The binder covers a largely helical surface of the serine-protein kinase RsbW, from the Bacteroidota/Chlorobiota group. This surface mixes exposed hydrophobic side chains with an acidic pair and several basic residues. The binder is a nanobody of 114 residues.

Target sequence: MEKINKIRVSSSTKNLAKLRNFIEKNAIDSGIDDSTINQIIMSVDEACTNIIKHAHKFNENETIDVETKSDKGQFKIILMYKGKGFDPNDLSSPDMKEYFNNFKVGGLGVPIMKKFMNKIEYVRLNSDKNFLTLIKYL

Starting binder sequence: DVQLQESGGGLVQAGGSLRLSCAASGSTLSDGYVGWWRQAPGKEREFVARIFDGGYTFLADSVKGRFTISIDSAENTLALQMNRLKPEDTAVYYCFAIFDRDYWGQGTQVTVSS

Backbone model:
């Protein structure tokens, strides 16, 4: 049976430590080694920072829902958030162009996520609900 | 009100070392997304290094093994130790943080002569 763990945090960098602890605990419970946990945590940290800055524009009334799943030799982190999304797999999209312009550097968060995660999935539902899934093969 | 102030830049010969420091006021560095970025003449600003609580660090491939990033929690300062410097490291180095918005320091010039 699939184990599902969830947390909701307000969209603030002050909650990044709380999210890192949540991810670490769930990864340890899934038997993941420290080196892999560090890669996962760095990727989640970059993804959440992008959501805080770009989707929520630092509005702490917004929330980020984070869910972990461990099944079939994979560890997944699912980030659900409302607002403007970005698809890290489509570098030519208008959203990715705006992302690069606002950071004044090419793809900081996306390169880190792609370097450490085996697969990244992005789904946008309706006009404002976004699901970003970071997948690590175990 | 958050302010970031860099120091430690200067002129150094290739192979030398410099230590940059960024003093932060108005917020605790370990609560945010913090790191170092640099901009060489005629180039876009690029990522150098970042650190977060628990001692986790990430460095750009071009500086890995030569640069070390650290936070001094007692002094609330972010440091970048730069060893085996190359002329290609010549740039303005910026302390960067995200809390309730982006904060950039004014930058400190590092010039590496051959």
């Amino acid at each position: 049976m699939e184990k599902i763990n969830k947390i909701r945090v307000s969209s603030s960098t002050k909650n990044l430590a709380k999210l890192r602890n949540f991810i670490e605990k769930n990864a340890i419970d899934s038997g993941i080694d420290d080196s892999t946990i560090n890669q996962i945590i760095m990727s989640v940290d970059e993804a959440c920072t992008n959501i805080i800055k770009h989707a929520h524009k630092f509005n702490e009334n917004e929330t980020i829902d984070v869910e972990t799943k461990s099944d079939k030799g994979q560890f997944k982190i699912i980030l659900m958030y409302k607002g403007k999304g970005f698809d890290p797999n489509d570098l030519s999209s208008p959203d990715m162009k705006e992302y690069f312009n606002n950071f004044k550097v090419g793809g900081l968060g996306v390169p880190i996520m792609k370097k450490f995660m085996n697969k990244i999935e992005y789904v946008r539902l309706n006009s404002d609900k976004n699901f970003l899934t970071l997948i690590k093969y175990l | 009100d958050v302010q970031l102030q860099e120091s430690g830049g200067g002129l150094v010969q290739a192979g030398g070392s410099l230590r940059l420091s960024c003093a932060a006021s108005g917020s605790t560095l370990s609560d945010g997304y913090v790191g170092w970025w640099r901009q060489a003449p005629g180039k876009e600003r690029e990522f150098v290094a970042r650190i977060f609580d628990g001692g986790y660090t990430f460095l750009a491939d071009s500086v890995k093994g030569r640069f070390t990033i650290s936070i001094d929690s007692a002094e609330n300062t972010l440091a970048l130790q730069m060893n085996r410097l190359k002329p290609e490291d010549t740039a303005v180095y910026y302390c960067f943080a995200i809390f309730d918005r982006d904060y950039w320091g004014q930058g400190t010039q590092v010039t590496v002569s051959s």

Numbering is sequential along each chain and follows no antibody scheme. All structures and binding effects here are computed, and it would take experiments to confirm them.

At the start, binder R50 forms salt bridges with target D45 and E46, while binder D53, D61 and D102 pair with target R20, K115 and K53, respectively. Aromatic side chains supply much of the packing. Each candidate is made from the parent sequence, meaning the best design so far, and is compared with it.

What Y56W does, basically, is leave predicted binding as it was. In CDR2, the tyrosine packs against target N38 and hydrogen-bonds to it. Tryptophan gives up that bond, but keeps the packing and reaches target I41, while binder D31 gains a backbone hydrogen bond with target K14. The gains and the loss may simply cancel, and the parent sequence stands.

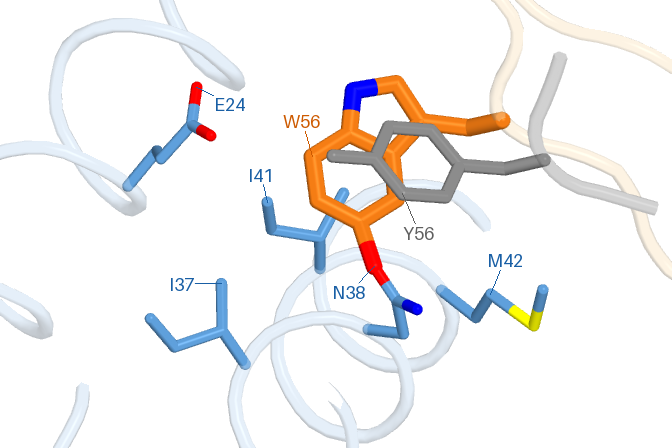
Y56W beside target E24, I37, N38, I41 and M42, with the old side chain in gray, the new one in orange and target residues in blue. The close-ups each come from a single predicted structure, whose polar contacts are dashed; the discussion ignores those that don't recur across predictions.

Where F52Y is made, the binder's predicted affinity is roughly preserved. This CDR2 phenylalanine lies against target R20 and M42, and tyrosine extends the contact to I41 and D45. Touching more of the target does not necessarily make a better interface, and the edit is not kept.

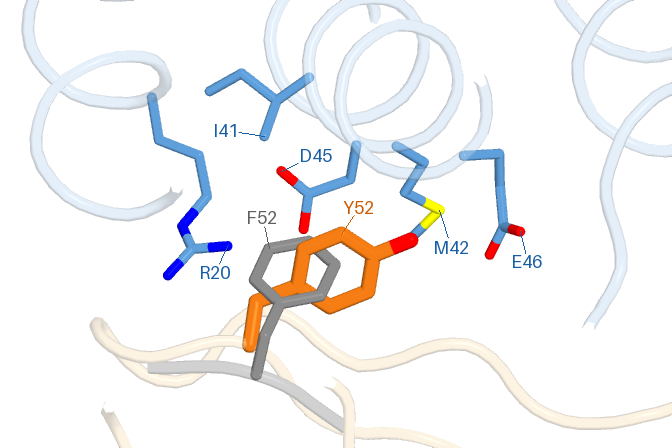
F52Y among target R20, I41, M42, D45 and E46.

Y56N and F58L, when placed together in the parent sequence, shift modelled binding unfavorably. In CDR2, Y56 engages target N38, and binder F58 rests on target I112 and F116. The candidate cannot be placed reliably on the target, so its new contacts are unknown. Removing both rings may cost too much packing, but we cannot blame either edit alone. Both are dropped.

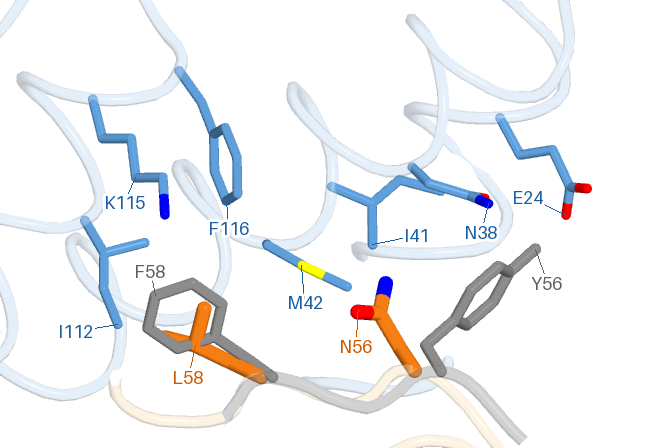
Y56N and F58L overlaid on the parent pose, near target N38, I41, M42, I112 and F116.

A change is made to the binder: R50M. The predicted outcome for binding is a decline. Methionine is long and flexible like this CDR2 arginine, but has no charge to offer target D45 and E46. No dependable pose emerges, so the loss of those salt bridges is an inferred cause. R50 stays.

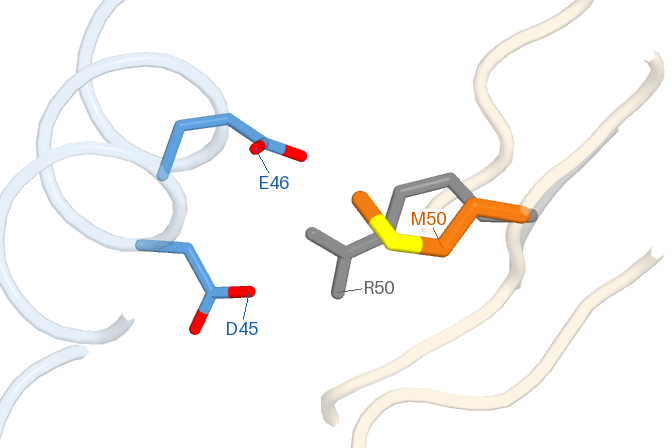
R50M opposite target D45 and E46.

The variant carrying Y56W and I98M is expected to bind the target more tightly than the parent sequence. In CDR3, isoleucine touches only the target's own F58, a loop residue, whereas methionine also reaches target T49 and K53. W56 packs against target N38 without the old hydrogen bond, and binder E44 now meets target K104. Since Y56W alone is neutral, the longer, unbranched methionine is the likely source of the gain, though the edits could cooperate. Both enter the parent sequence.

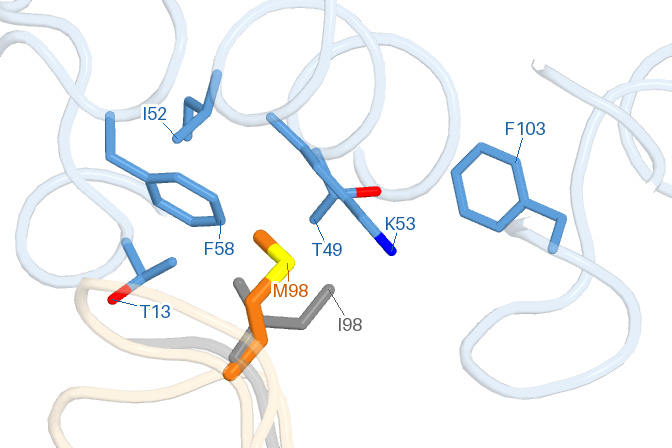
I98M near target T49, I52, K53 and F58.

Our calculations indicate that D53E with F96N disfavors complex formation. In the parent sequence, D53 of CDR2 touches target A17 and pairs with R20, while F96 of CDR3 covers target G106. Glutamate holds the same charge farther out, and asparagine replaces a broad ring with a small polar group. Either could do harm, and there is no trustworthy pose to help us choose. Neither is kept.

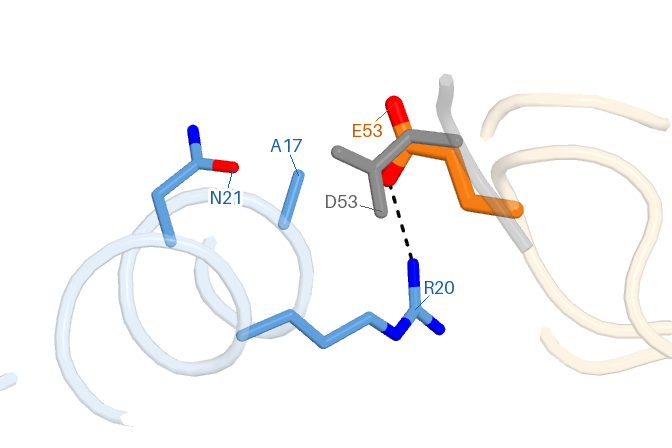
D53E beside target A17, R20 and N21.

What R50Q does is reduce predicted binding. The arginine now packs against target M42 and still bridges to D45 and E46, but it also lies close to the like charge of target R20. Glutamine would remove that repulsion along with the salt bridges. Its placement is uncertain, yet the declines with both a polar and a nonpolar neutral replacement suggest that the charge is worth its cost. We retain R50.

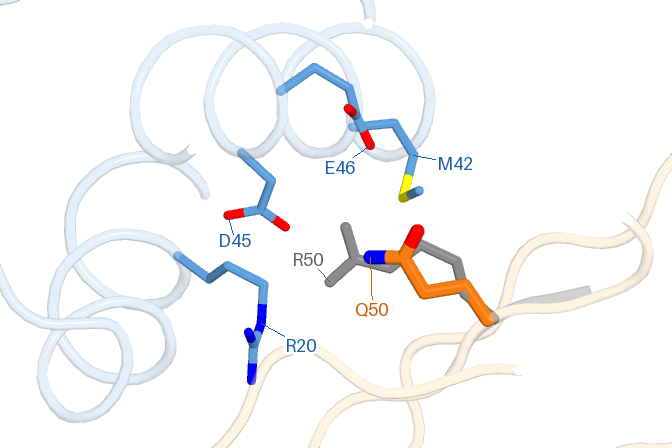
R50Q with target R20, M42, D45 and E46.

Where F52S is made, computed affinity climbs sharply. The phenylalanine lies against target R20, I41 and M42; serine keeps the R20 contact and hydrogen-bonds to target D45. Its neighbors change too. Binder D53 exchanges its salt bridge to R20 for a backbone hydrogen bond, and the backbone of binder T57 bonds to target N38. A plausible reading is that removing the ring lets the CDR2 backbone settle against the helices. S52 joins the parent sequence.

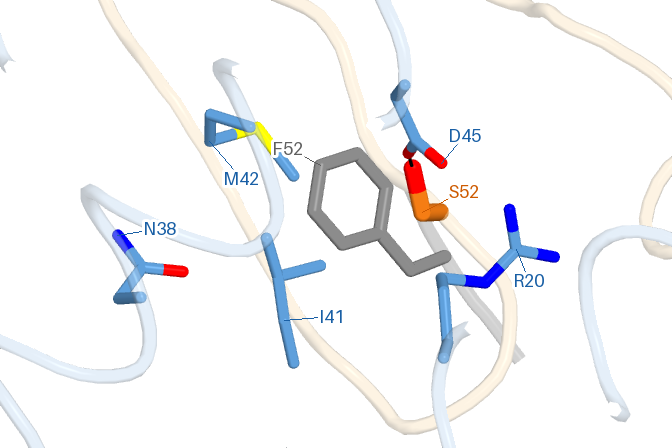
F52S among target R20, N38, I41, M42 and D45.

S52N and D100I, when placed in the parent sequence, shift predicted binding very unfavorably. Asparagine needs more room than the serine beside target R20 and D45, and isoleucine removes a charge from CDR3, where D100 only grazes target F58. The resulting complex is too uncertain to interpret, and the two effects cannot be separated. Both edits are discarded.

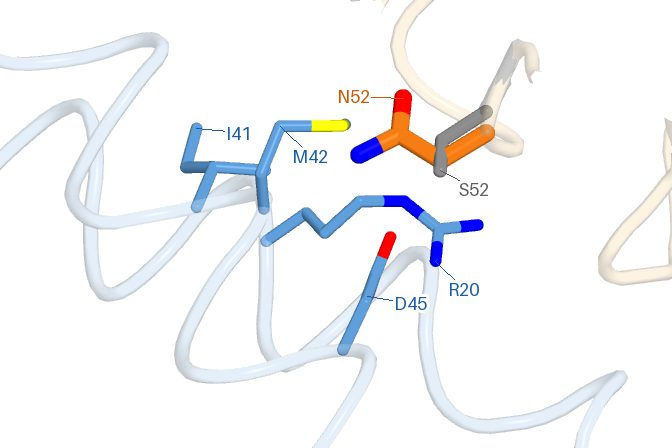
S52N overlaid on the parent pose, with target R20, I41, M42 and D45.

A single edit is made next: D100Y. The computed outcome for binding is a steep decline. The aspartate's faint contact with target F58 does not explain this, and the tyrosine variant has no reliable pose. Perhaps D100 supports the shape of CDR3, which would also fit the decline when isoleucine is tried there. The aspartate remains.

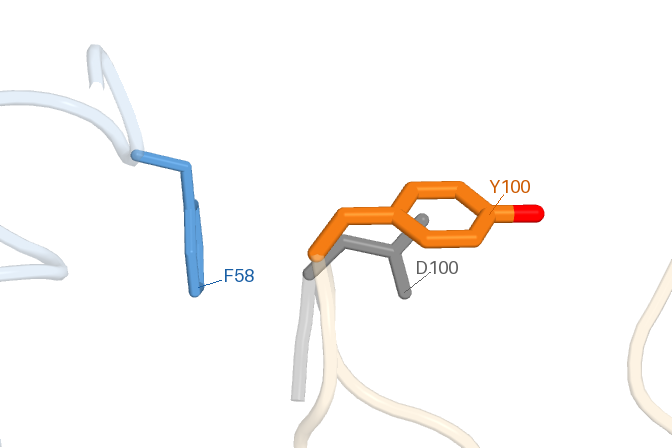
D100Y near target F58.

The F99Y variant is predicted to bind far less tightly than the parent sequence. Either ring at this CDR3 position merely brushes target T13 and F58. Over in CDR2, D53 loses its backbone hydrogen bond to target R20, but the local contacts do not show why an added hydroxyl should cost so much. F99 is kept.

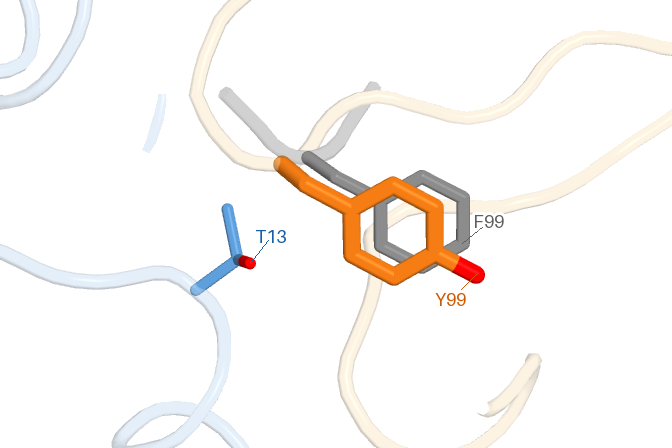
F99Y near target T13.

Our calculations indicate that Y33H with S52A is about neutral toward complex formation. In CDR1, histidine keeps the tyrosine's packing on target T49 but loses its packing and hydrogen bond with E46. Alanine still touches target R20 but cannot bond to D45. Meanwhile, binder W37 and R50 gain contacts with target G107 and L108, which may compensate. This suggests that small size matters more at position 52 than the hydroxyl does. The parent sequence is unchanged.

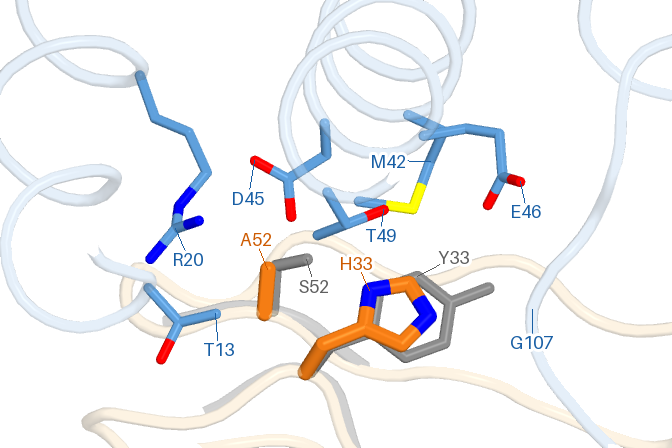
Y33H and S52A with target R20, D45, E46, T49 and G107.

What D102L does, basically, is cut predicted binding severely. This CDR3 aspartate forms a salt bridge with target K53. With leucine, the binder adopts a different pose, in which the new side chain lies against target M42 and I112. We can infer that the charge pair helps hold the original orientation and that the new hydrophobic contacts are a poor substitute. The edit is set aside.

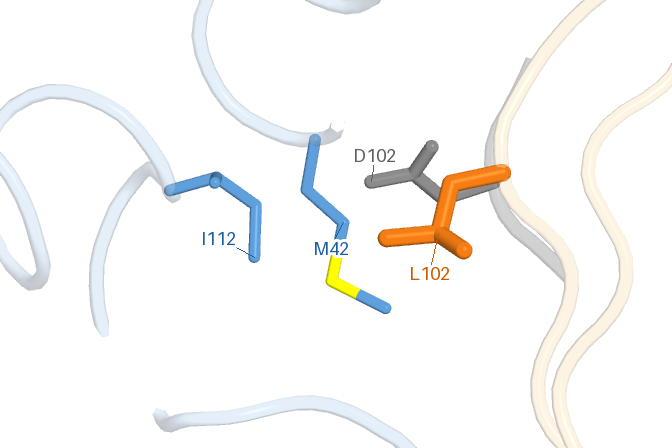
D102L near target M42 and I112, with the parent binder overlaid on the candidate's pose.

Where F58N is made in the binder, modelled affinity climbs. The CDR2 phenylalanine touches target M42, L108, I112, K115 and F116, whereas asparagine keeps only M42 and F116. Binder R50 gains packing against target D45. The contacts alone do not explain why a smaller, polar residue does better on this mostly hydrophobic patch, though less bulk may let its neighbors seat more comfortably. If so, the earlier decline with F58L may owe more to the accompanying Y56N or to the different parent sequence. N58 is carried forward.

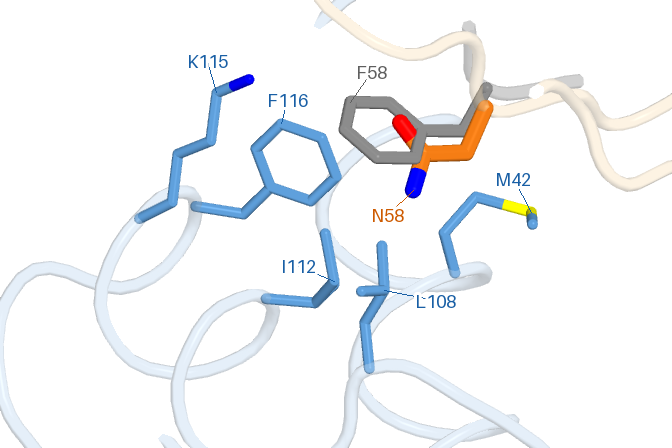
Binder F58N against target M42, L108, I112, K115 and F116.

Y33A and S52P, when placed in the parent sequence, shift expected binding strongly for the worse. Y33 hydrogen-bonds to target E46 and packs against E46 and T49, while S52 now simply rests on target R20. Alanine removes the ring that histidine partly mimics, and proline, though small, constrains the backbone. Either could account for the loss, and the candidate's pose is unresolved. Neither edit is adopted.

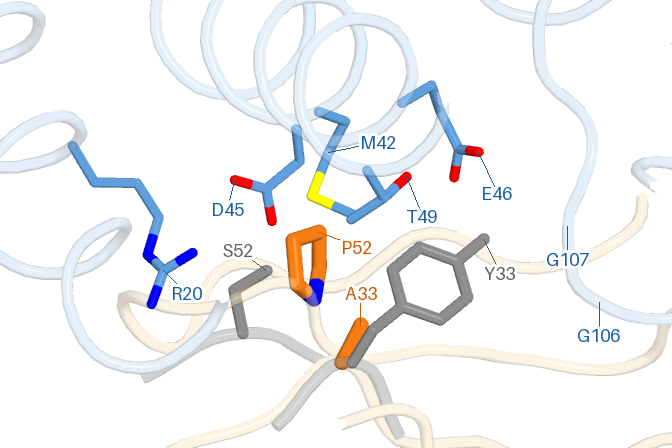
Y33A and S52P overlaid on the parent pose, with target R20, M42, D45, E46 and T49.

Two edits are made to the binder: S52W and F96Y. The predicted outcome for binding is a large decline. Tryptophan returns bulk to the space beside target R20, and tyrosine adds a hydroxyl to the ring covering target G106. Crowding at position 52 would agree with what we have seen, but there is no credible pose to confirm it, and F96Y may contribute. The parent sequence stands.

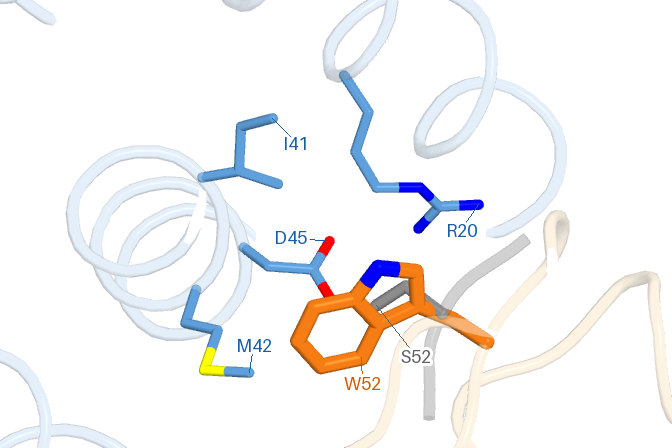
S52W among target R20, I41, M42 and D45.

The F96V variant is expected to bind much less tightly than the parent sequence. Valine touches target V105 in place of G106. Binder Y33 picks up contacts with both, and binder R50 comes near the positive charge of target R20. Glycine leaves the target's backbone exposed, and a flat ring probably covers it better than a short, branched side chain can. F96 stays.

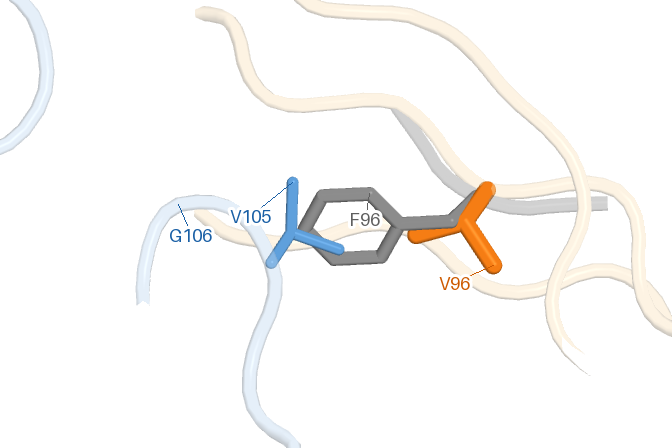
F96V beside target V105 and G106.

Our calculations indicate that S52R strongly disfavors complex formation. Serine fits against target R20, whereas arginine would bring both bulk and a like charge to that spot. Target D45 is nearby, but apparently cannot make up for this. Without a well-defined pose, crowding and repulsion remain inferences. The edit is not kept.

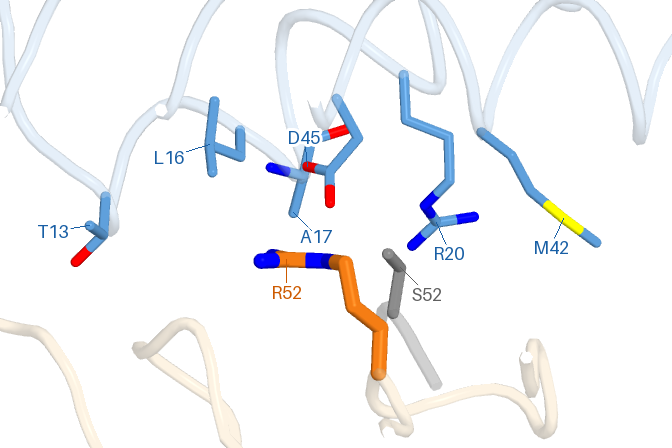
S52R with target T13, L16, A17, R20, M42 and D45.

The best design overall carries F52S, Y56W, F58N and I98M. It is predicted to bind far better than the starting nanobody, and its interface is modelled with confidence.

Final binder sequence: DVQLQESGGGLVQAGGSLRLSCAASGSTLSDGYVGWWRQAPGKEREFVARISDGGWTNLADSVKGRFTISIDSAENTLALQMNRLKPEDTAVYYCFAMFDRDYWGQGTQVTVSS

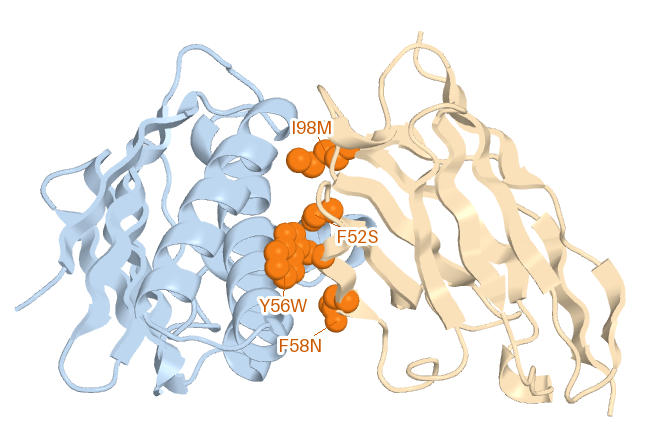
The whole final complex, with the target in pale blue, the binder in pale orange and the side chains that differ from the start as orange spheres.

What, then, does this target want from a binder? The predictions favor matched charges, above all binder R50 against target D45 and E46, and binder D102 against target K53. Binder E44 and D61 also pair with target K104 and K115 in the final model, though no edit tests them.

In CDR2, the predictions favor a small residue at position 52, serine or perhaps alanine, with the neighboring backbone bonding to target R20 and N38. Position 56 accepts tyrosine or tryptophan, and position 58 does better with asparagine than with phenylalanine. Elsewhere, they favor methionine at 98 reaching target T49, K53 and F58, phenylalanine at 96 over target G106, and probably a ring at 33 against target T49.

They argue against neutralizing binder R50 or D102, putting a bulky or positive residue at 52, or shrinking F96. They also favor leaving binder F99 and D100 alone, however lightly those residues touch the target.